Side-chain substitutions in a minibinder against the RuvABC endonuclease subunit

The surface covered by this binder ran along an exposed strand of the target and a neighbouring loop, with helices contributing charged residues at the margins. The target was the endonuclease subunit of the Holliday junction resolvasome RuvABC from Bacillota, and the binder was a 66-residue miniprotein. All structures and binding outcomes here were computational estimates, and none was measured.

Target sequence: MEGDFPDQGECHLNYIYGIDPSLSSTGVTIYDLETKRFVYIGSIQTTKIKSQKKRYHNALKLKHVYDSLSELKAKYPPTVIAIERGFSRFNTSTQVTYRVHGLINLLFYDVEQVYYPPKAIKEAVLSGNATKQQVQQAIKVLHLIRFVSEDESDSFAVCLTYLIKKDLIDYEKPALSNSEVRA

Starting binder sequence: MEYLLVERNPDGTFDVDVINDDTGEVKKYKYPSNIERREAVLHDDGSMTYSMFTSDGEVYILNLKP

In silico complex, binder last:
């Protein structure tokens, strides 16, 4: 079997995903390599999903995430997905996020998967010592997207990190004023 | 050109501003807390469709100018 990728010259799988996994609000950004444009930015919201039986709450939330990502995979067949690594291993939100990672691993089993820790994402976009708010502000200043939302900007940063590290996008880190840099 | 600012409130509702960068006009919208998916599709002509899908099967749509 040819490993993670067919020949890049084929152009059949033209999309790069950036995914910020979260049971409550998974973010997805999609970039089209052929047209060199971001084509999709969205989030999957599960906070209000409830079951009559409490033990099924998370199952329904996971099913919604799975169904939503399945629709996206069919519409925008990816060549690579980039995923923020949620491995802060000492808290409950990390454990819940691992369930979403498992969903993604299974759904995209036939796609190359690249993981970035939060610090690598911050460094690619702005600075490894930046706060999340500073990274979000930097994305807004870039005018690379016409859409600024806390929930969606993180997945944009993940996608952008892949593009920067692979030299697939012409990117210059923004200069922020002292007021914009102070959190 | 029009762009979005989207903020999630503590009660789960969403405030959405549509800002026209050319005229400075700002349109303000508020959406309910039962949104299960939000997505912006960016079209070839530079326009954008922002869709918000509810648990009840309703869809709220904003079309933004290029």
């Amino acid at each position: 079997m040819e490993g993670d990728f067919p020949d890049q010259g084929e152009c059949h799988l033209n999309y790069i995903y950036g995914i910020d996994p979260s049971l409550s609000s998974t973010g997805v950004t999609i970039y089209d390599l052929e047209t060199k444009r971001f084509v999709y930015i969205g989030s999957i919201q599960t906070t209000k999903i409830k079951s009559q039986k409490k033990r099924y709450h998370n199952a329904l939330k996971l099913k919604h995430v799975y169904d939503s990502l399945s629709e996206l995979k069919a519409k925008y067949p990816p060549t690579v997905i980039a995923i923020e690594r949620g491995f802060s291993r000492f808290n409950t939100s990390t454990q819940v996020t691992y369930r979403v990672h498992g969903l993604i691993n299974l759904l995209f089993y036939d796609v190359e998967q690249v993981y970035y820790p939060p610090k690598a994402i911050k460094e690619a976009v702005l600075s490894g010592n930046a706060t999340k708010q500073q990274v979000q502000q930097a994305i807004k200043v870039l005018h690379l997207i016409r859409f600024v939302s806390e929930d969606e900007s993180d997945s944009f940063a993940v996608c952008l990190t892949y593009l920067i590290k692979k030299d697939l996008i012409d990117y210059e880190k923004p200069a922020l004023s002292n007021s914009e840099v102070r959190a | 050109m029009e762009y979005l600012l989207v903020e999630r409130n503590p009660d789960g509702t969403f405030d959405v501003d549509v800002i026209n960068d050319d005229t400075g006009e700002v349109k303000k919208y508020k959406y309910p807390s039962n949104i299960e998916r939000r997505e912006a599709v960016l079209h070839d002509d530079g326009s954008m469709t922002y869709s918000m899908f509810t648990s009840d099967g309703e869809v709220y749509i904003l079309n933004l100018k290029p």

In the starting model, the binder's fourth strand paired through its backbone with the target strand from Val39 to Gln45, while its first strand followed the target loop from Arg146 to Ser149. Each mutant was made from, and compared with, the best design up to that point, called the parent sequence.

1. Changing binder Glu39 to Gln was predicted to impair binding severely. In the parent sequence, this fourth-strand glutamate lay against target Tyr40 and hydrogen bonded to it, whereas the mutant could not be placed reliably on the target. Glutamine is similar in size but neutral, so the carboxylate, a stronger hydrogen-bond acceptor, may have been what suited the tyrosine.

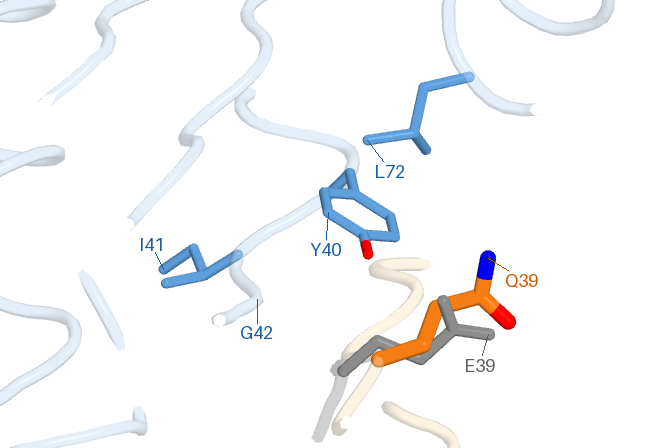
Binder Glu39 to Gln is overlaid on the parent pose, with the old side chain gray, the new one orange, and target Tyr40, Ile41, Gly42 and Leu72 blue. In every panel, a dashed line is a polar contact in that particular model; the description keeps to bonds found in a majority of the models.

2. Binder Glu2 to Tyr, in the first strand, was also predicted to impair binding greatly. Glu2 had hydrogen bonded to target Arg146 through its backbone, and no dependable complex emerged with tyrosine. That bond did not explain the result, since tyrosine has the same backbone, although losing a negative charge near the arginine could have contributed.

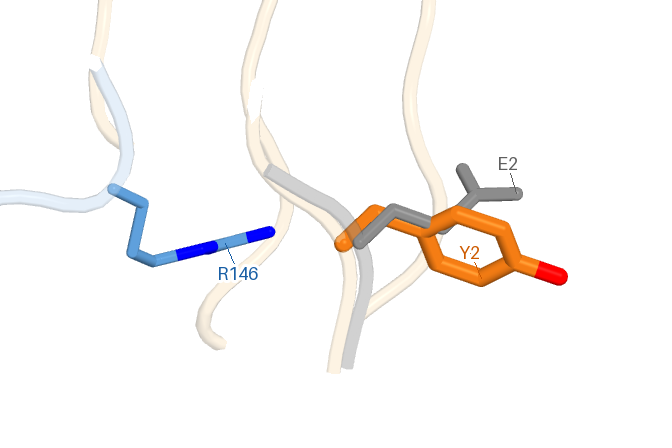
Binder Glu2 to Tyr is overlaid on the parent pose beside target Arg146.

3. Binder Glu36 to Val was predicted to improve binding by a large margin. Both residues, on the fourth strand, paired with the backbone of target Gln45, rested against target Ile49 and His64, and made a backbone hydrogen bond to that histidine. Valine favors strands and avoids putting a charge against isoleucine, which may explain the gain. Elsewhere, binder Arg37 gained a hydrogen bond to target Tyr40, binder Arg38 lost its side-chain bond to target Ser43, and binder Val6 lost contact with target Phe147 and Val148. Val36 was carried forward.

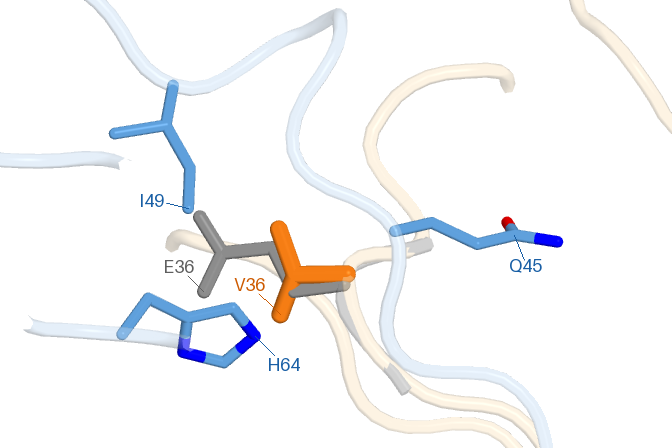
Binder Glu36 to Val is shown with target Gln45, Ile49 and His64.

4. A large predicted impairment followed from binder Ser33 to Trp. This loop serine had only grazed target Lys48, and tryptophan packed against it, so the contacts alone did not account for the loss. Perhaps the loop accommodated a small polar residue more easily than a bulky ring.

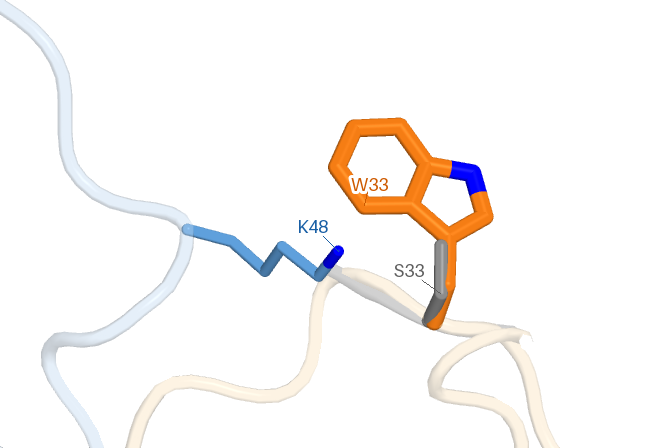
Binder Ser33 to Trp is shown beside target Lys48.

5. The substitution of binder Arg38 to Val was predicted to impair binding sharply. From the fourth strand, arginine had paired with the backbone of target Ser43 and formed salt bridges with target Asp151 and Glu152. The mutant had no trustworthy bound arrangement. Short, uncharged valine cannot replace those salt bridges, which probably outweighed its preference for strands.

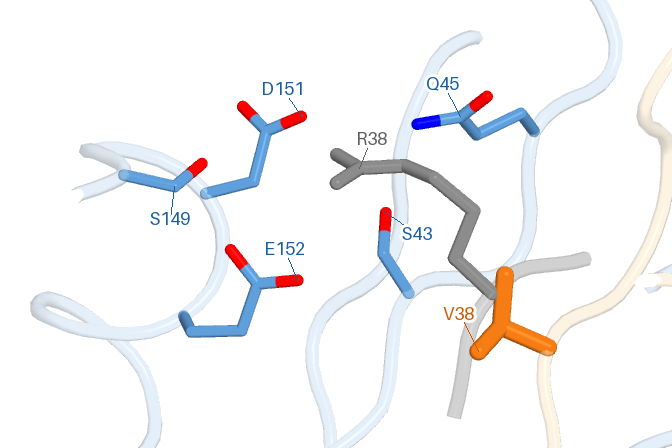
Binder Arg38 to Val is overlaid on the parent pose among target Ser43, Gln45, Ser149, Asp151 and Glu152.

6. Binder Ala40 to Leu, further along the fourth strand, was predicted to improve binding. Like alanine, leucine paired with the backbone of target Ile41 and touched target Phe147, and its larger side chain plausibly covered that ring more fully. Binder Arg38 also gained a hydrogen bond to target Gln45, while binder Arg37 lost its bond to target Tyr40. Leu40 joined Val36 in the parent sequence.

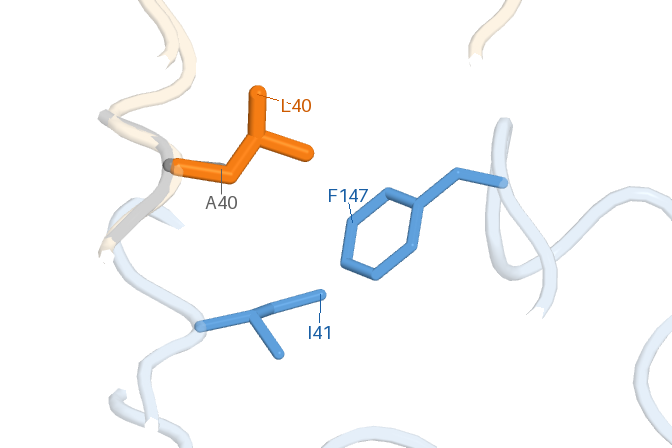
Binder Ala40 to Leu is shown with target Ile41 and Phe147.

7. Predicted binding was essentially unchanged by binder Leu42 to Phe. Either residue at this fourth-strand position lay across target Phe38, Val39, Tyr40 and Ile41 and paired with the backbone of Val39. The aromatic ring apparently offered nothing beyond what leucine supplied, and Leu42 stayed.

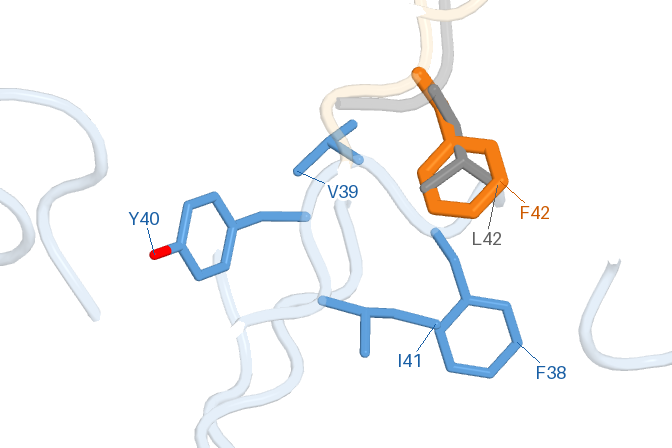
Binder Leu42 to Phe is shown against target Phe38, Val39, Tyr40 and Ile41.

8. At the binder's C terminus, Pro66 to Gln made no appreciable difference to predicted binding. Proline had brushed target Arg146, and glutamine made no lasting contact, suggesting that this end residue contributed little. The substitution was not kept.

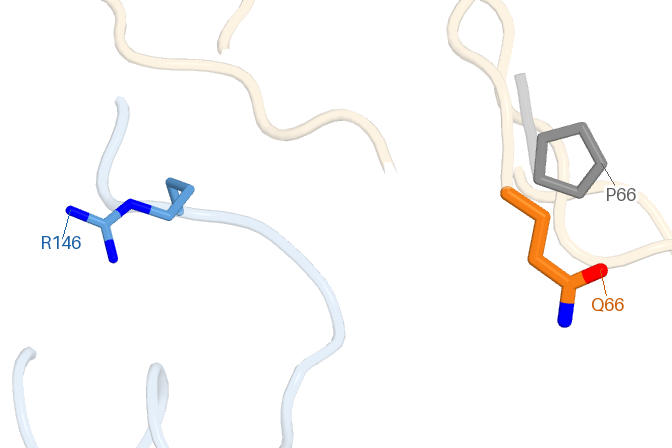
Binder Pro66 to Gln is shown near target Arg146.

9. Binder Leu42 to Asn left predicted binding about level. Asparagine kept the backbone pairing and packing with target Val39 but gave up leucine's wider nonpolar contacts. Instead, its side chain hydrogen bonded to the backbone of target Phe38, and its backbone to target Arg37. Binder Leu4 gained a backbone bond with target Val148, and binder Arg38 lost its bond to target Gln45. Either polar contacts offset the lost packing or position 42 worked mainly through its backbone. Leucine was retained.

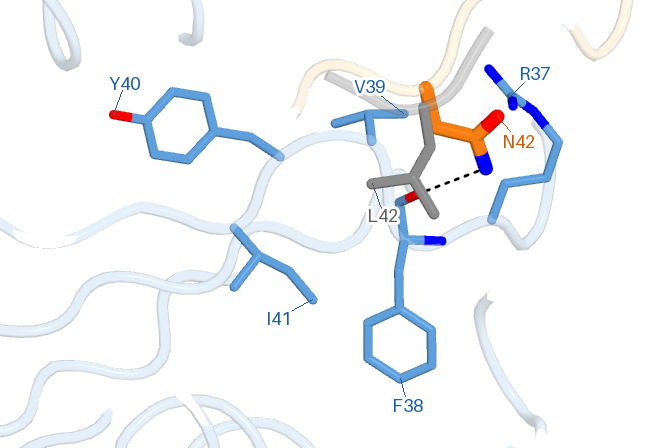
Binder Leu42 to Asn is shown with target Arg37, Phe38, Val39, Tyr40 and Ile41.

10. Binder Leu5 to Asp, in the first strand, was predicted neither to improve nor to impair binding. Leucine had been in marginal contact with target Phe147, and aspartate only skimmed target Val148, so the new charge probably remained in solvent. Binder Met1 and Met48 came away from target Arg146 at no evident cost. The parent sequence stood.

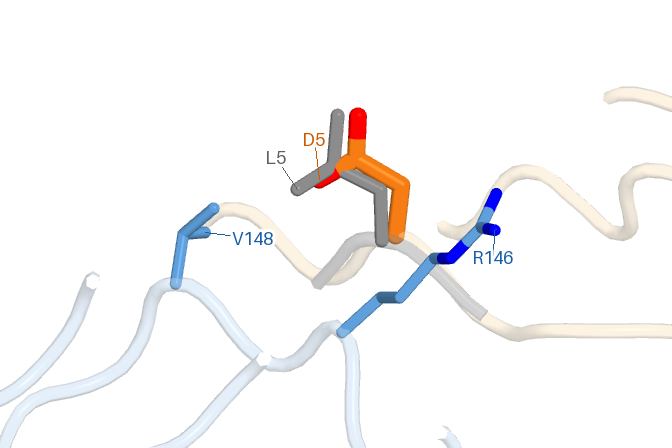
Binder Leu5 to Asp is shown near target Arg146 and Val148.

11. The loop substitution of binder Asn34 to Leu was predicted to impair binding. Asparagine had lightly touched target Lys48, while leucine found no consistent partner. Binder Met1 and Met48 lost their packing against target Arg146, and binder Arg38 its bond to target Gln45, but those losses had been tolerated separately in mutants 10 and 9. Asparagine may simply have suited the loop's shape better.

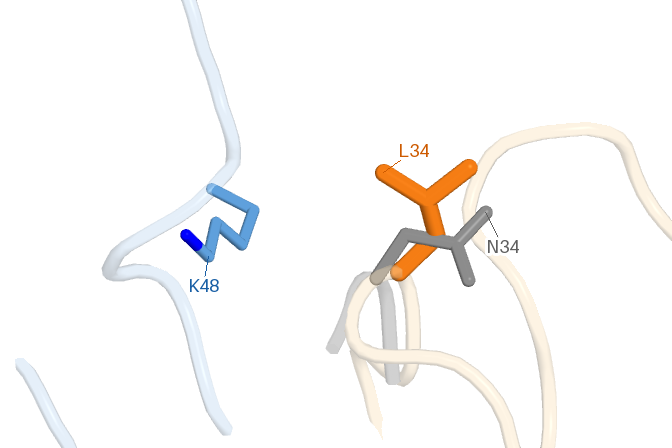
Binder Asn34 to Leu is shown beside target Lys48.

12. Shortening binder Leu4 to Val had little effect on predicted binding. Both first-strand residues sat against target Phe147, so the smaller hydrophobic side chain seemed sufficient. Binder Tyr3 also came to rest on that ring, while binder Met48 lost contact with target Arg146. Leu4 remained in the parent sequence.

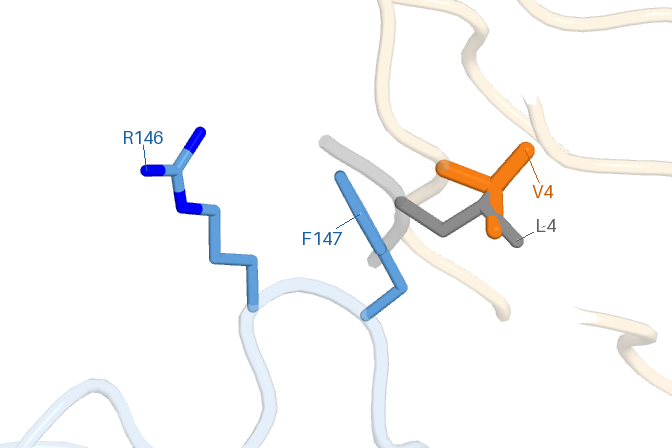
Binder Leu4 to Val is shown with target Arg146 and Phe147.

13. Binder Arg38 to Val, now in a parent sequence carrying Leu40, was again predicted to impair binding severely. Here arginine had hydrogen bonded to target Gln45, besides pairing with Ser43 and bridging to Asp151 and Glu152. With valine, the model once more settled on no reliable placement. The benefit of Leu40 evidently could not cover the loss of this charged side chain.

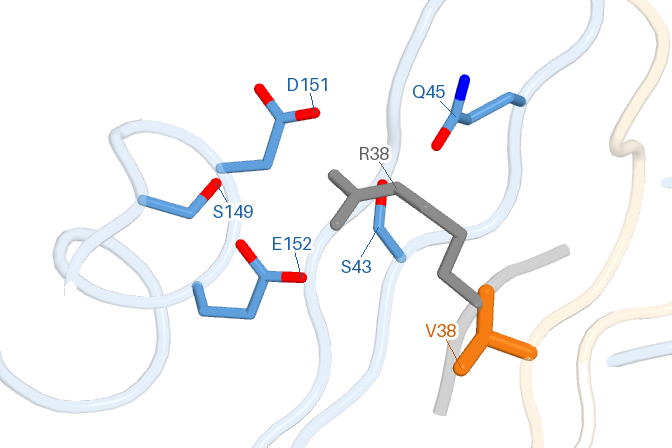
Binder Arg38 to Val is overlaid on the parent pose with target Ser43, Gln45, Ser149, Asp151 and Glu152.

14. Enlarging binder Val41 to Trp was predicted to impair binding. Valine, on the fourth strand, had scarcely reached target Val39, Tyr40 and Tyr76, whereas tryptophan pressed against target Tyr40, Lys75 and Tyr76. The added contact did not explain the decline, but the ring may have crowded the paired strands, or valine may have supported the strand better.

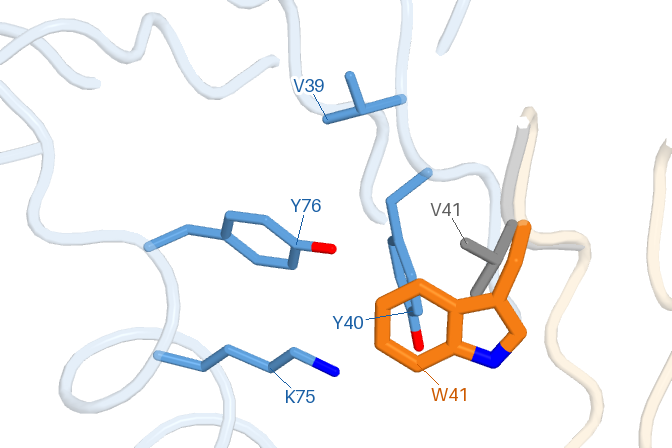
Binder Val41 to Trp is shown among target Val39, Tyr40, Lys75 and Tyr76.

15. With binder Arg37 to Ile, predicted binding was heavily impaired. This fourth-strand arginine had formed a salt bridge with Glu71 on a target helix, and the mutant's position on the target was uncertain. Isoleucine fits strands well, so the missing charge and reach were the likelier cause.

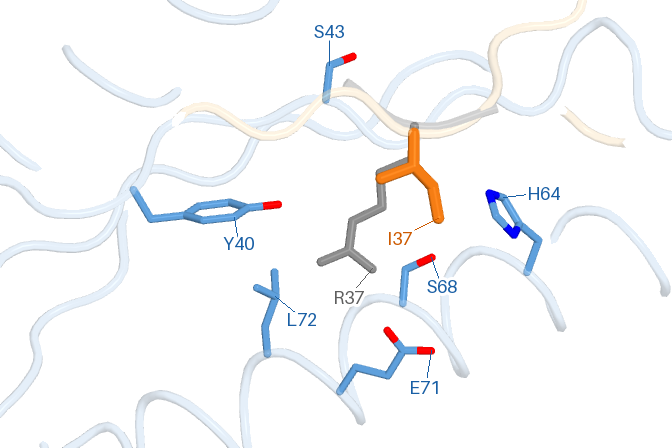
Binder Arg37 to Ile is overlaid on the parent pose near target Tyr40, Ser43, His64, Ser68, Glu71 and Leu72.

16. Binder Phe14 to Ile, in the second strand, was predicted to improve binding. Phenylalanine had made glancing contact with target Gln45, and isoleucine had no persistent contact of its own. However, binder Leu4 gained a backbone bond with target Val148, and binder Arg38 a hydrogen bond to target Ser43. The benefit was therefore probably indirect, perhaps from the binder's strands settling differently around a smaller side chain. Ile14 was kept.

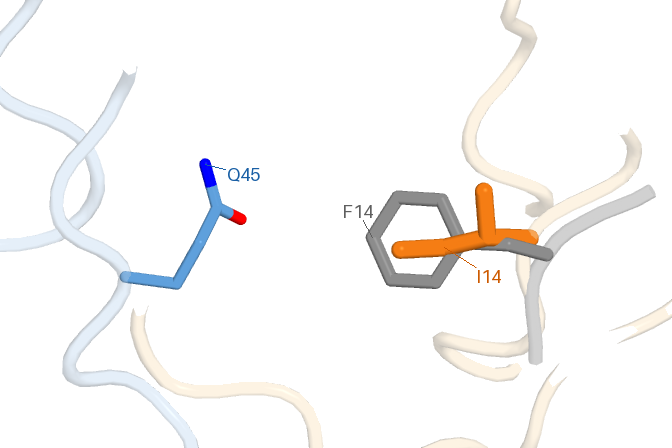
Binder Phe14 to Ile is shown near target Gln45.

The best design overall combined Phe14 to Ile, Glu36 to Val and Ala40 to Leu. It was predicted to bind far better than the starting sequence, and its interface was modelled with confidence.

Final binder sequence: MEYLLVERNPDGTIDVDVINDDTGEVKKYKYPSNIVRRELVLHDDGSMTYSMFTSDGEVYILNLKP

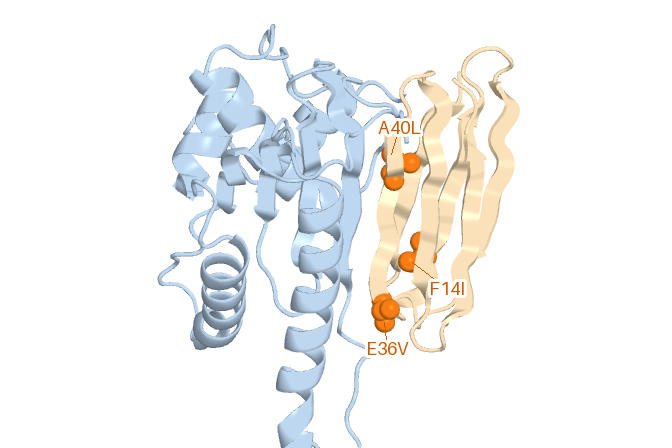
The final complex is shown with the target pale blue, the binder pale orange, and the side chains that differ from the start as orange spheres.

Taken together, the predictions favored a binder whose fourth strand paired with the target through positions 36, 38, 40 and 42, and whose first strand held the loop around target Phe147. Along the fourth strand they favored matched charged side chains: binder Arg37 for target Glu71, binder Arg38 for target Asp151 and Glu152, and binder Glu39 for target Tyr40. On either side, they favored moderate aliphatic residues, with binder Val36 against target Ile49 and His64, and binder Leu40 against target Phe147. Elsewhere in the binder, isoleucine was preferred to phenylalanine at 14 and glutamate to tyrosine at 2, while positions 4, 5, 42 and 66 tolerated the substitutions tried. The binder changes to avoid, by these predictions, were removing the charges at 37 to 39, putting tryptophan at 41, and replacing the small polar loop residues at 33 and 34 with larger hydrophobic ones.